Target, a FeoA-like domain protein from unclassified Lachnospiraceae: MEEMGKKTVSLDRLKPGEKGWIKELLLEERTGRKLEDMGFQRGRPVECAYQSPWGDPAAYYVMGALVAIRRGEAGRIQVEIESGMENGVK

Starting nanobody: QVQLQESGGGLVQAGGSLRLSCAASGSSISSYLMGWYRQAPGKQRELVAVIGGGHAQYADSVKGRFTISRDNAKNTVYLQMDSLRPEDTAVYYCNAVDLYFPGPSYWGQGTQVTVSS

Numbering is sequential along each chain, not an antibody scheme. The target site spans helical residues (T31, K34, L35, M38), strands (A49–Q51, A59, Y61, A65–I69) and loops (P16, S52–W54, P57, G64, R70). Every structure and effect on binding here comes from computation, not experiment. Substitutions are always in the nanobody, and each mutant is compared with the parent sequence, the best design so far.

## Mutant 1: G53D/P102L

G53 is in CDR2 and P102 in CDR3; the starting design has no reliable placement, so their contacts are unknown. Computed binding goes up, and both substitutions are kept. The D53 backbone hydrogen-bonds to target Y50, while L102 rests against target L35 and M38. Leucine plausibly suits that greasy patch, though neither change is tested alone.

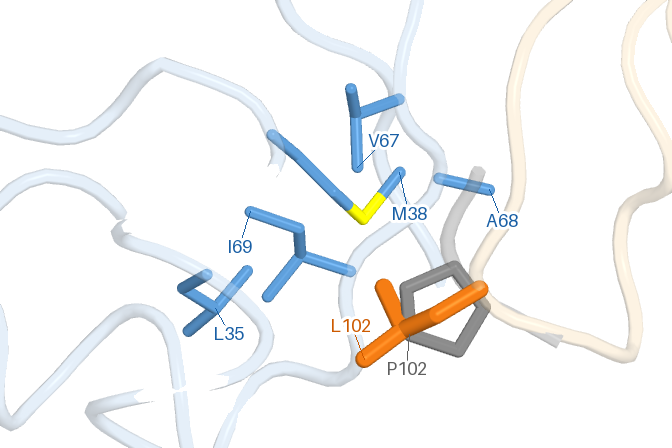
P102L near target L35 and M38, with the old side chain gray, the new one orange and target residues blue. Throughout, dashed lines are the polar contacts of just the one model drawn; only those that persist from model to model count as bonds in the text.

## Mutant 2: L33M

L33 in CDR1 lies against target Y50. Methionine ranks lower and is dropped. The model no longer places the nanobody confidently, hinting that branched leucine fits the ring better than a longer, more flexible chain.

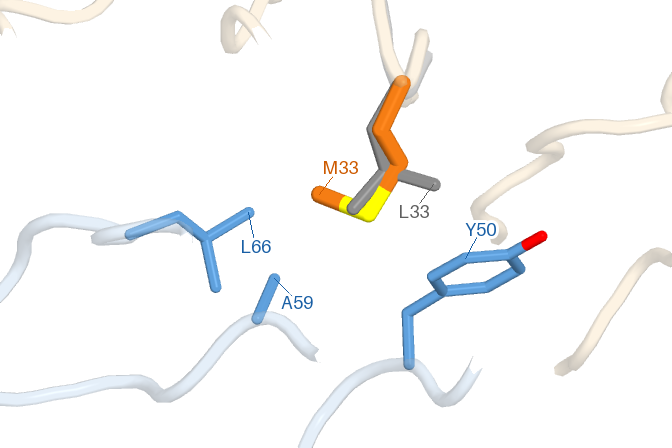
L33M with target Y50, A59 and L66.

## Mutant 3: V97I/P104S

In CDR3, V97 contacts target L66 and P104 grazes target M38. The pair ranks worse, so the parent sequence stands. Without a dependable pose, extra bulk at 97 can't be separated from a looser loop at 104.

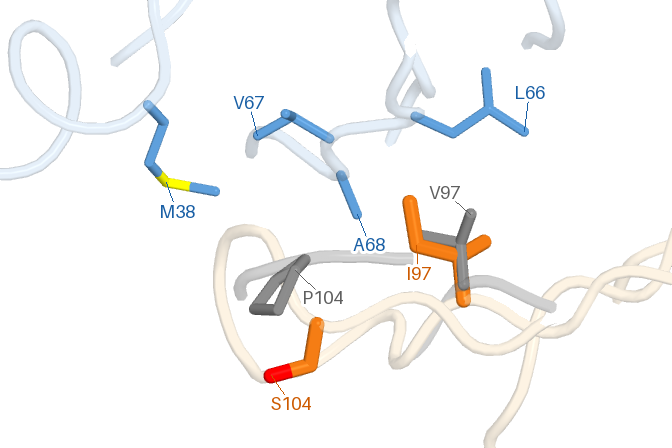
V97I/P104S with target M38, L66, V67 and A68.

## Mutant 4: L33P/L102Q

These leucines touch target Y50 and L35/M38, respectively. The mutant is predicted to bind far more weakly and is discarded. No convincing pose remains. Proline may distort CDR1, and polar glutamine may suit the hydrophobic patch poorly.

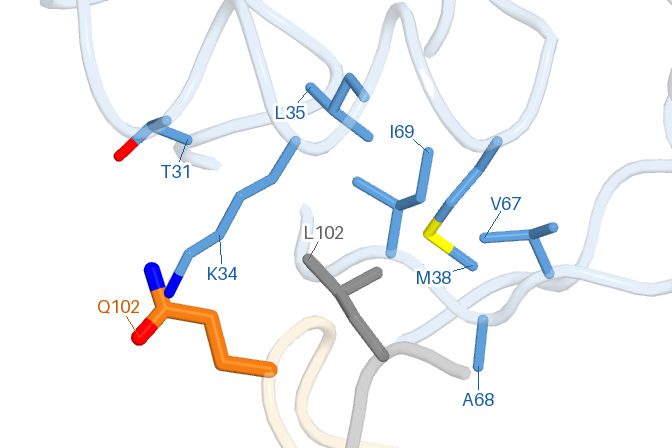
L102Q with target K34, L35, M38 and their neighbors.

## Mutant 5: H55N

H55 in CDR2 leans on target P53. Asparagine is computed to be favorable and joins the parent sequence. It retains the P53 contact, nestles against target Y50, and hydrogen-bonds to Y50 and the backbone of target Q51. The compact amide probably suits these polar partners better than the ring does.

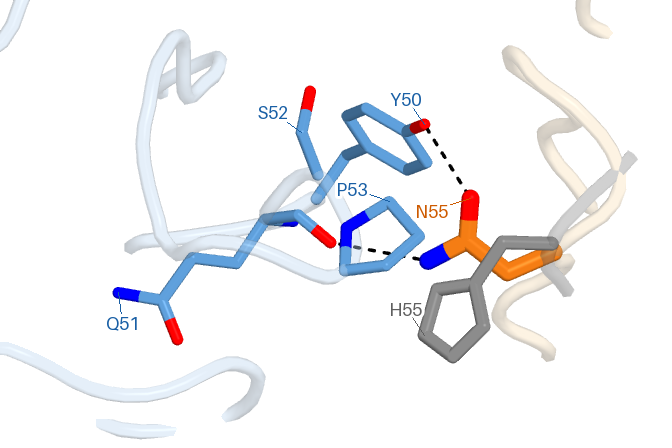
H55N with target Y50, Q51, S52 and P53.

## Mutant 6: Q57K/V97I

Q57 in CDR2 sits against target Y50, and V97 against target L66. Computed binding goes down; neither change is retained. I97 adds target A68, and framework Y37 and L47 gain contacts, but K57 only skims target P16, G17, C48 and A49. Nanobody V50 and N55 also lose Y50, which may be the real cost.

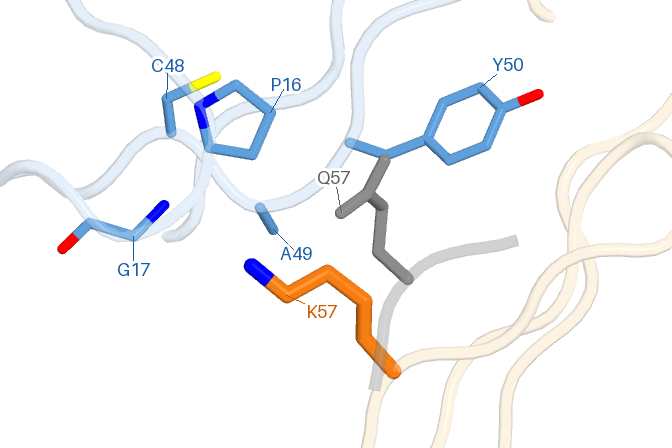
Q57K with target P16, G17, C48, A49 and Y50.

## Mutant 7: L99V/F101V/P104A

Within CDR3, L99 touches target Y50 and P57, while F101 and P104 have no persistent partner. This mutant ranks higher and becomes the parent sequence. V99 keeps only P57, and V101 and A104 remain unengaged. Elsewhere, nanobody L47 and V50 take over target Y61 and L66 from Y37 and V97, and Y37 reaches target A65. Smaller side chains may let the nanobody settle differently, but no single substitution can be credited.

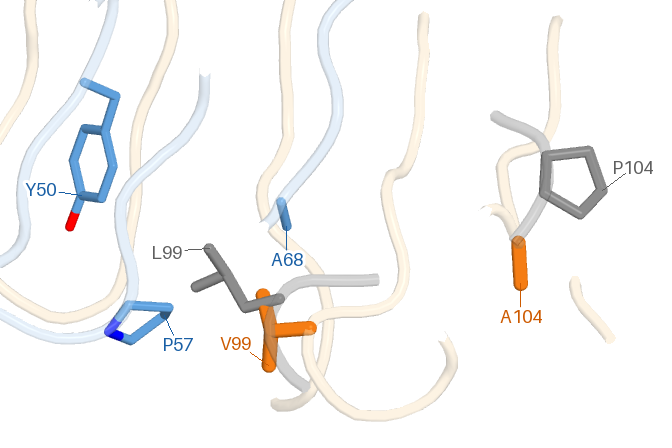
L99V/P104A with target Y50, P57 and A68.

## Mutant 8: L102R

L102 contacts target L35 and M38, and its backbone hydrogen-bonds to target K34. With arginine, computed binding drops sharply, so leucine stays. R102 keeps L35 and forms a salt bridge with target E73, but loses M38 and the K34 bond. The charge pair apparently can't replace leucine's fit.

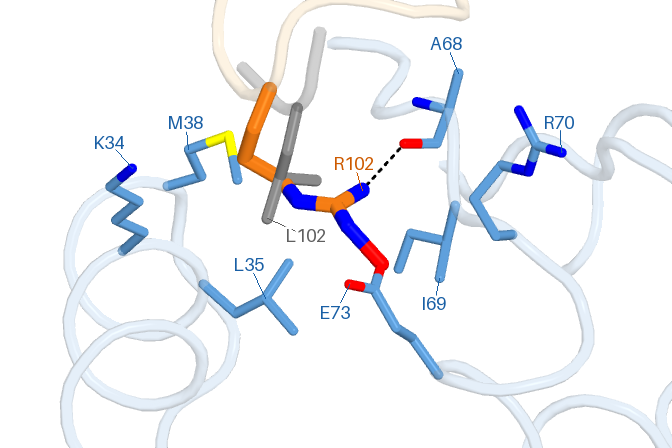
L102R with target K34, L35, M38, E73 and nearby residues.

## Mutant 9: I51Y/V99W

I51 in CDR2 brushes target Y50, and V99 meets target P57. The combination is computed to be unfavorable and is set aside. Y51 finds no lasting partner, while W99 spreads over target Y50, P57 and A68. Nanobody G52 gains a backbone hydrogen bond to Y50, but N55 loses its hydrogen bonds and its P53 contact, suggesting the added bulk displaces CDR2.

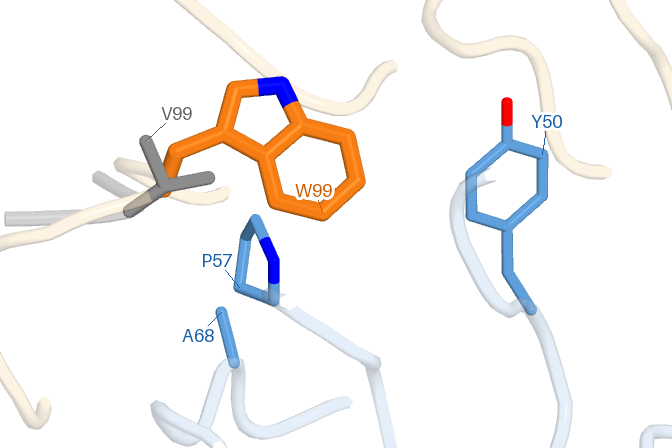
V99W with target Y50, P57 and A68.

## Mutant 10: D53E/G54E

In CDR2, D53 lightly touches target Y50 and W54, while G54 has no regular contact. The ranking hardly moves, and the parent sequence is unchanged. E53 still grazes Y50, E54 lies against target P53, and nanobody Q57 picks up target A49. These peripheral contacts seem to be worth little.

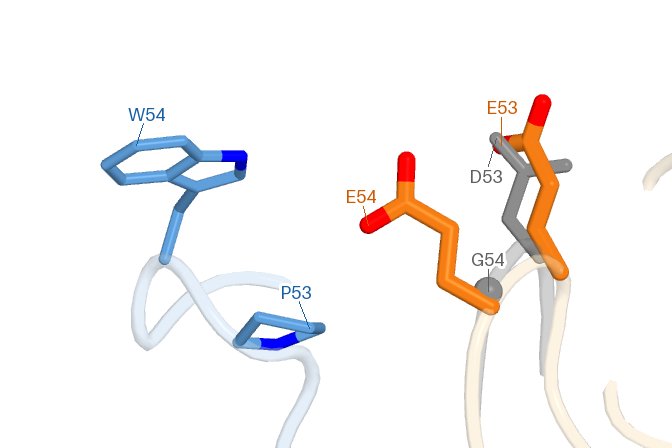
D53E/G54E with target P53 and W54.

## Mutant 11: G54E

Here G54, which lacks a stable partner, changes alone. Computed binding stays about level, and glycine remains. E54 just reaches target P53 and W54, and Q57 again gains A49. The glutamate probably stays mostly in solvent.

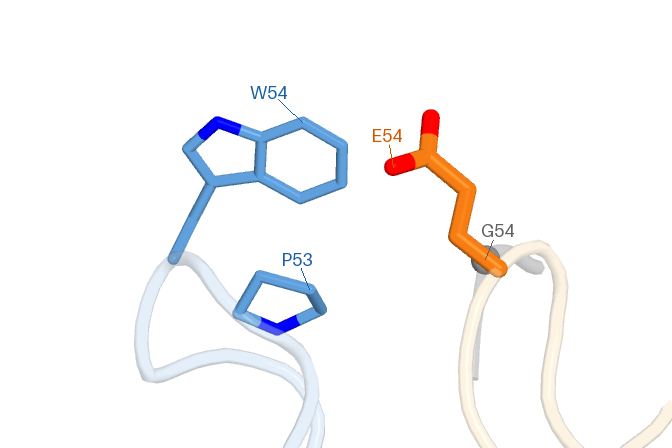
G54E with target P53 and W54.

## Mutant 12: I29L

I29 in CDR1 makes no sustained target contact. Leucine ranks about the same and isn't adopted. It also stays clear of the target, which likely explains the indifference.

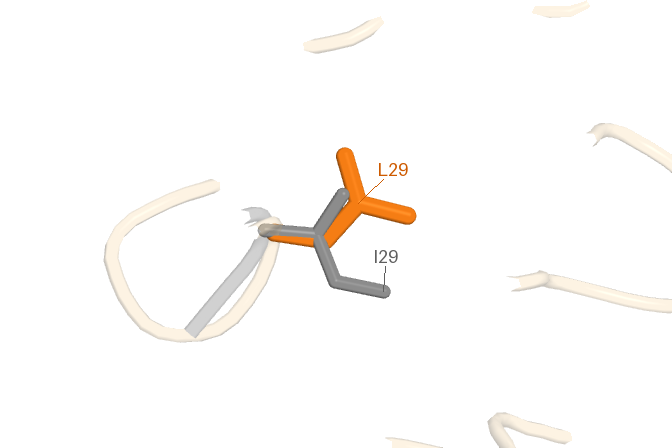
I29L, with no target residue close enough to draw.

## Mutant 13: D98S/Y100R

In CDR3, D98 skims target A68 and Y100 skims target R70. Predicted binding is essentially unchanged, so the parent sequence stays. The replacements touch the same partners just as lightly, and the V99 backbone gains a hydrogen bond to R70. Tolerance of such different charges suggests these side chains contribute little.

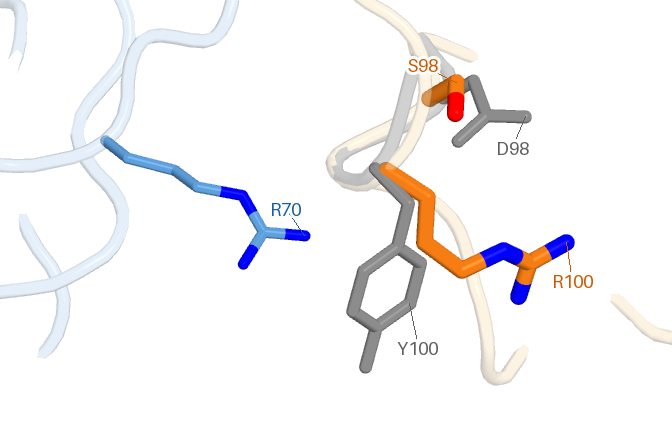
D98S/Y100R with target R70.

## Mutant 14: N55S/L102G

N55 hydrogen-bonds to target Y50 and Q51 and contacts P53; L102 engages target K34, L35 and M38. The mutant ranks much worse and is rejected. S55 only brushes its partners, and G102 only grazes M38. Nanobody V101 moves onto target L35 and E73, while V97 loses A68. Both replacements are likely too small to preserve the original contacts.

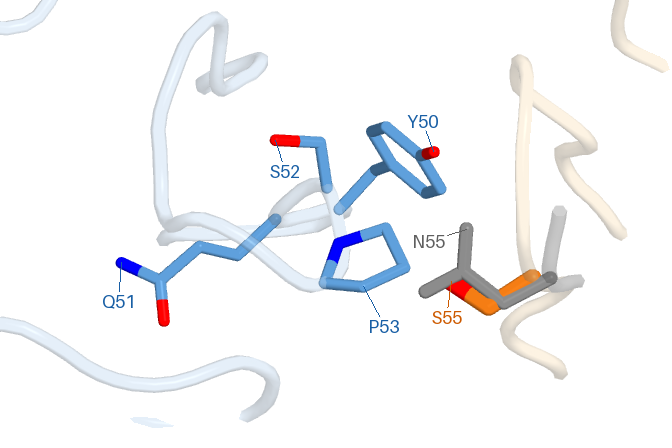
N55S with target Y50, Q51, S52 and P53.

## Mutant 15: L33S/V50R/L102F

L33 and CDR2's V50 both touch target Y50, V50 also meets target L66, and L102 occupies the L35/M38 patch. Computed binding falls steeply, and none of these is kept. No trustworthy pose emerges. Polar replacements at 33 and 50 could be enough to explain that, so phenylalanine can't be judged separately.

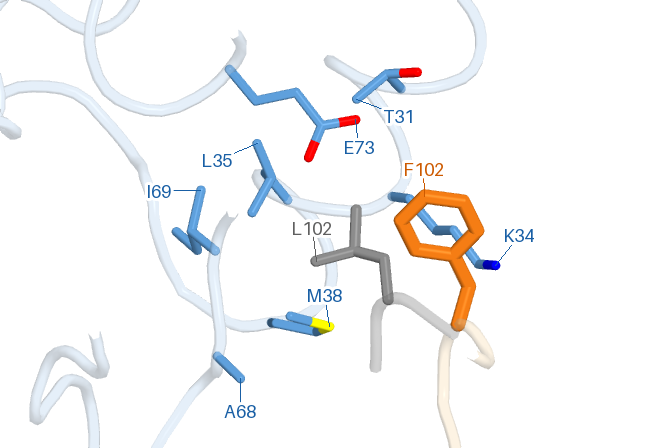
L102F laid onto the parent sequence's pose, with target K34, L35, M38 and nearby residues.

## Mutant 16: N55R/Q57N/L102T

N55 contacts target Y50, Q51 and P53, Q57 lies against target P16 and Y50, and L102 engages the target helix. This mutant is predicted to bind much more weakly and isn't carried forward. R55 loses the Y50 hydrogen bond but keeps the other contacts. N57 trades its packing for a hydrogen bond to the target A49 backbone, and T102 makes only glancing contacts. Weakened grip on both Y50 and the helix is a plausible cause.

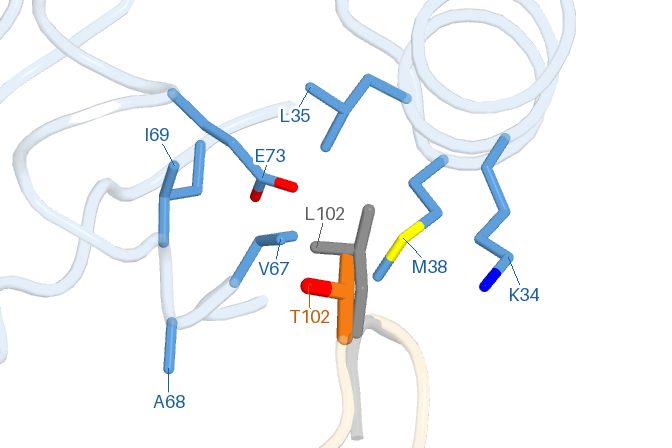
L102T with target K34, L35, M38 and surrounding residues.

## What this target wants

The best design is mutant 7, carrying G53D/H55N/L99V/F101V/P102L/P104A: QVQLQESGGGLVQAGGSLRLSCAASGSSISSYLMGWYRQAPGKQRELVAVIGDGNAQYADSVKGRFTISRDNAKNTVYLQMDSLRPEDTAVYYCNAVDVYVLGASYWGQGTQVTVSS

It ranks far higher than the start, with a moderately confident predicted interface.

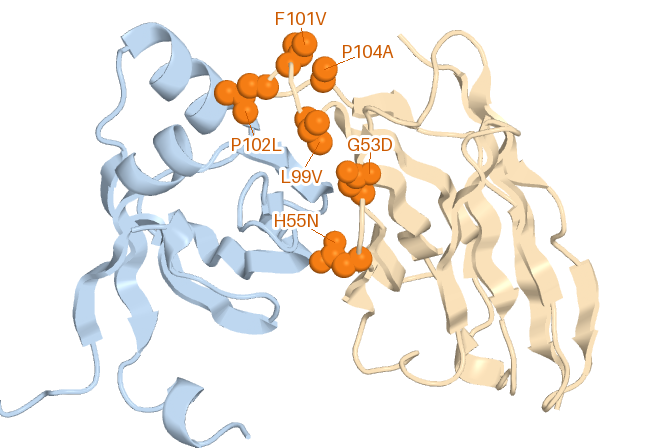
The final complex, target pale blue and nanobody pale orange, with side chains that differ from the start as orange spheres.

The predictions favor leucine at nanobody position 102, against target L35 and M38. Every mutant replacing it ranks far worse, although only arginine is tested alone. They also favor surrounding target Y50 with hydrophobic L33 and V50, Q57, and a compact amide at 55 that hydrogen-bonds to Y50 and the Q51 backbone.

In the final model, small hydrophobic V97 and V99 meet target A68 and P57. Framework Y37, R45 and L47, never varied, engage target Y61, A65 and L66.

Nanobody positions 29, 53, 54, 98 and 100 tolerate the changes tried without computed gain. The predictions argue against charge at 102, even for a salt bridge, against replacing L33, even with methionine, and against gaining contacts at the expense of those around Y50.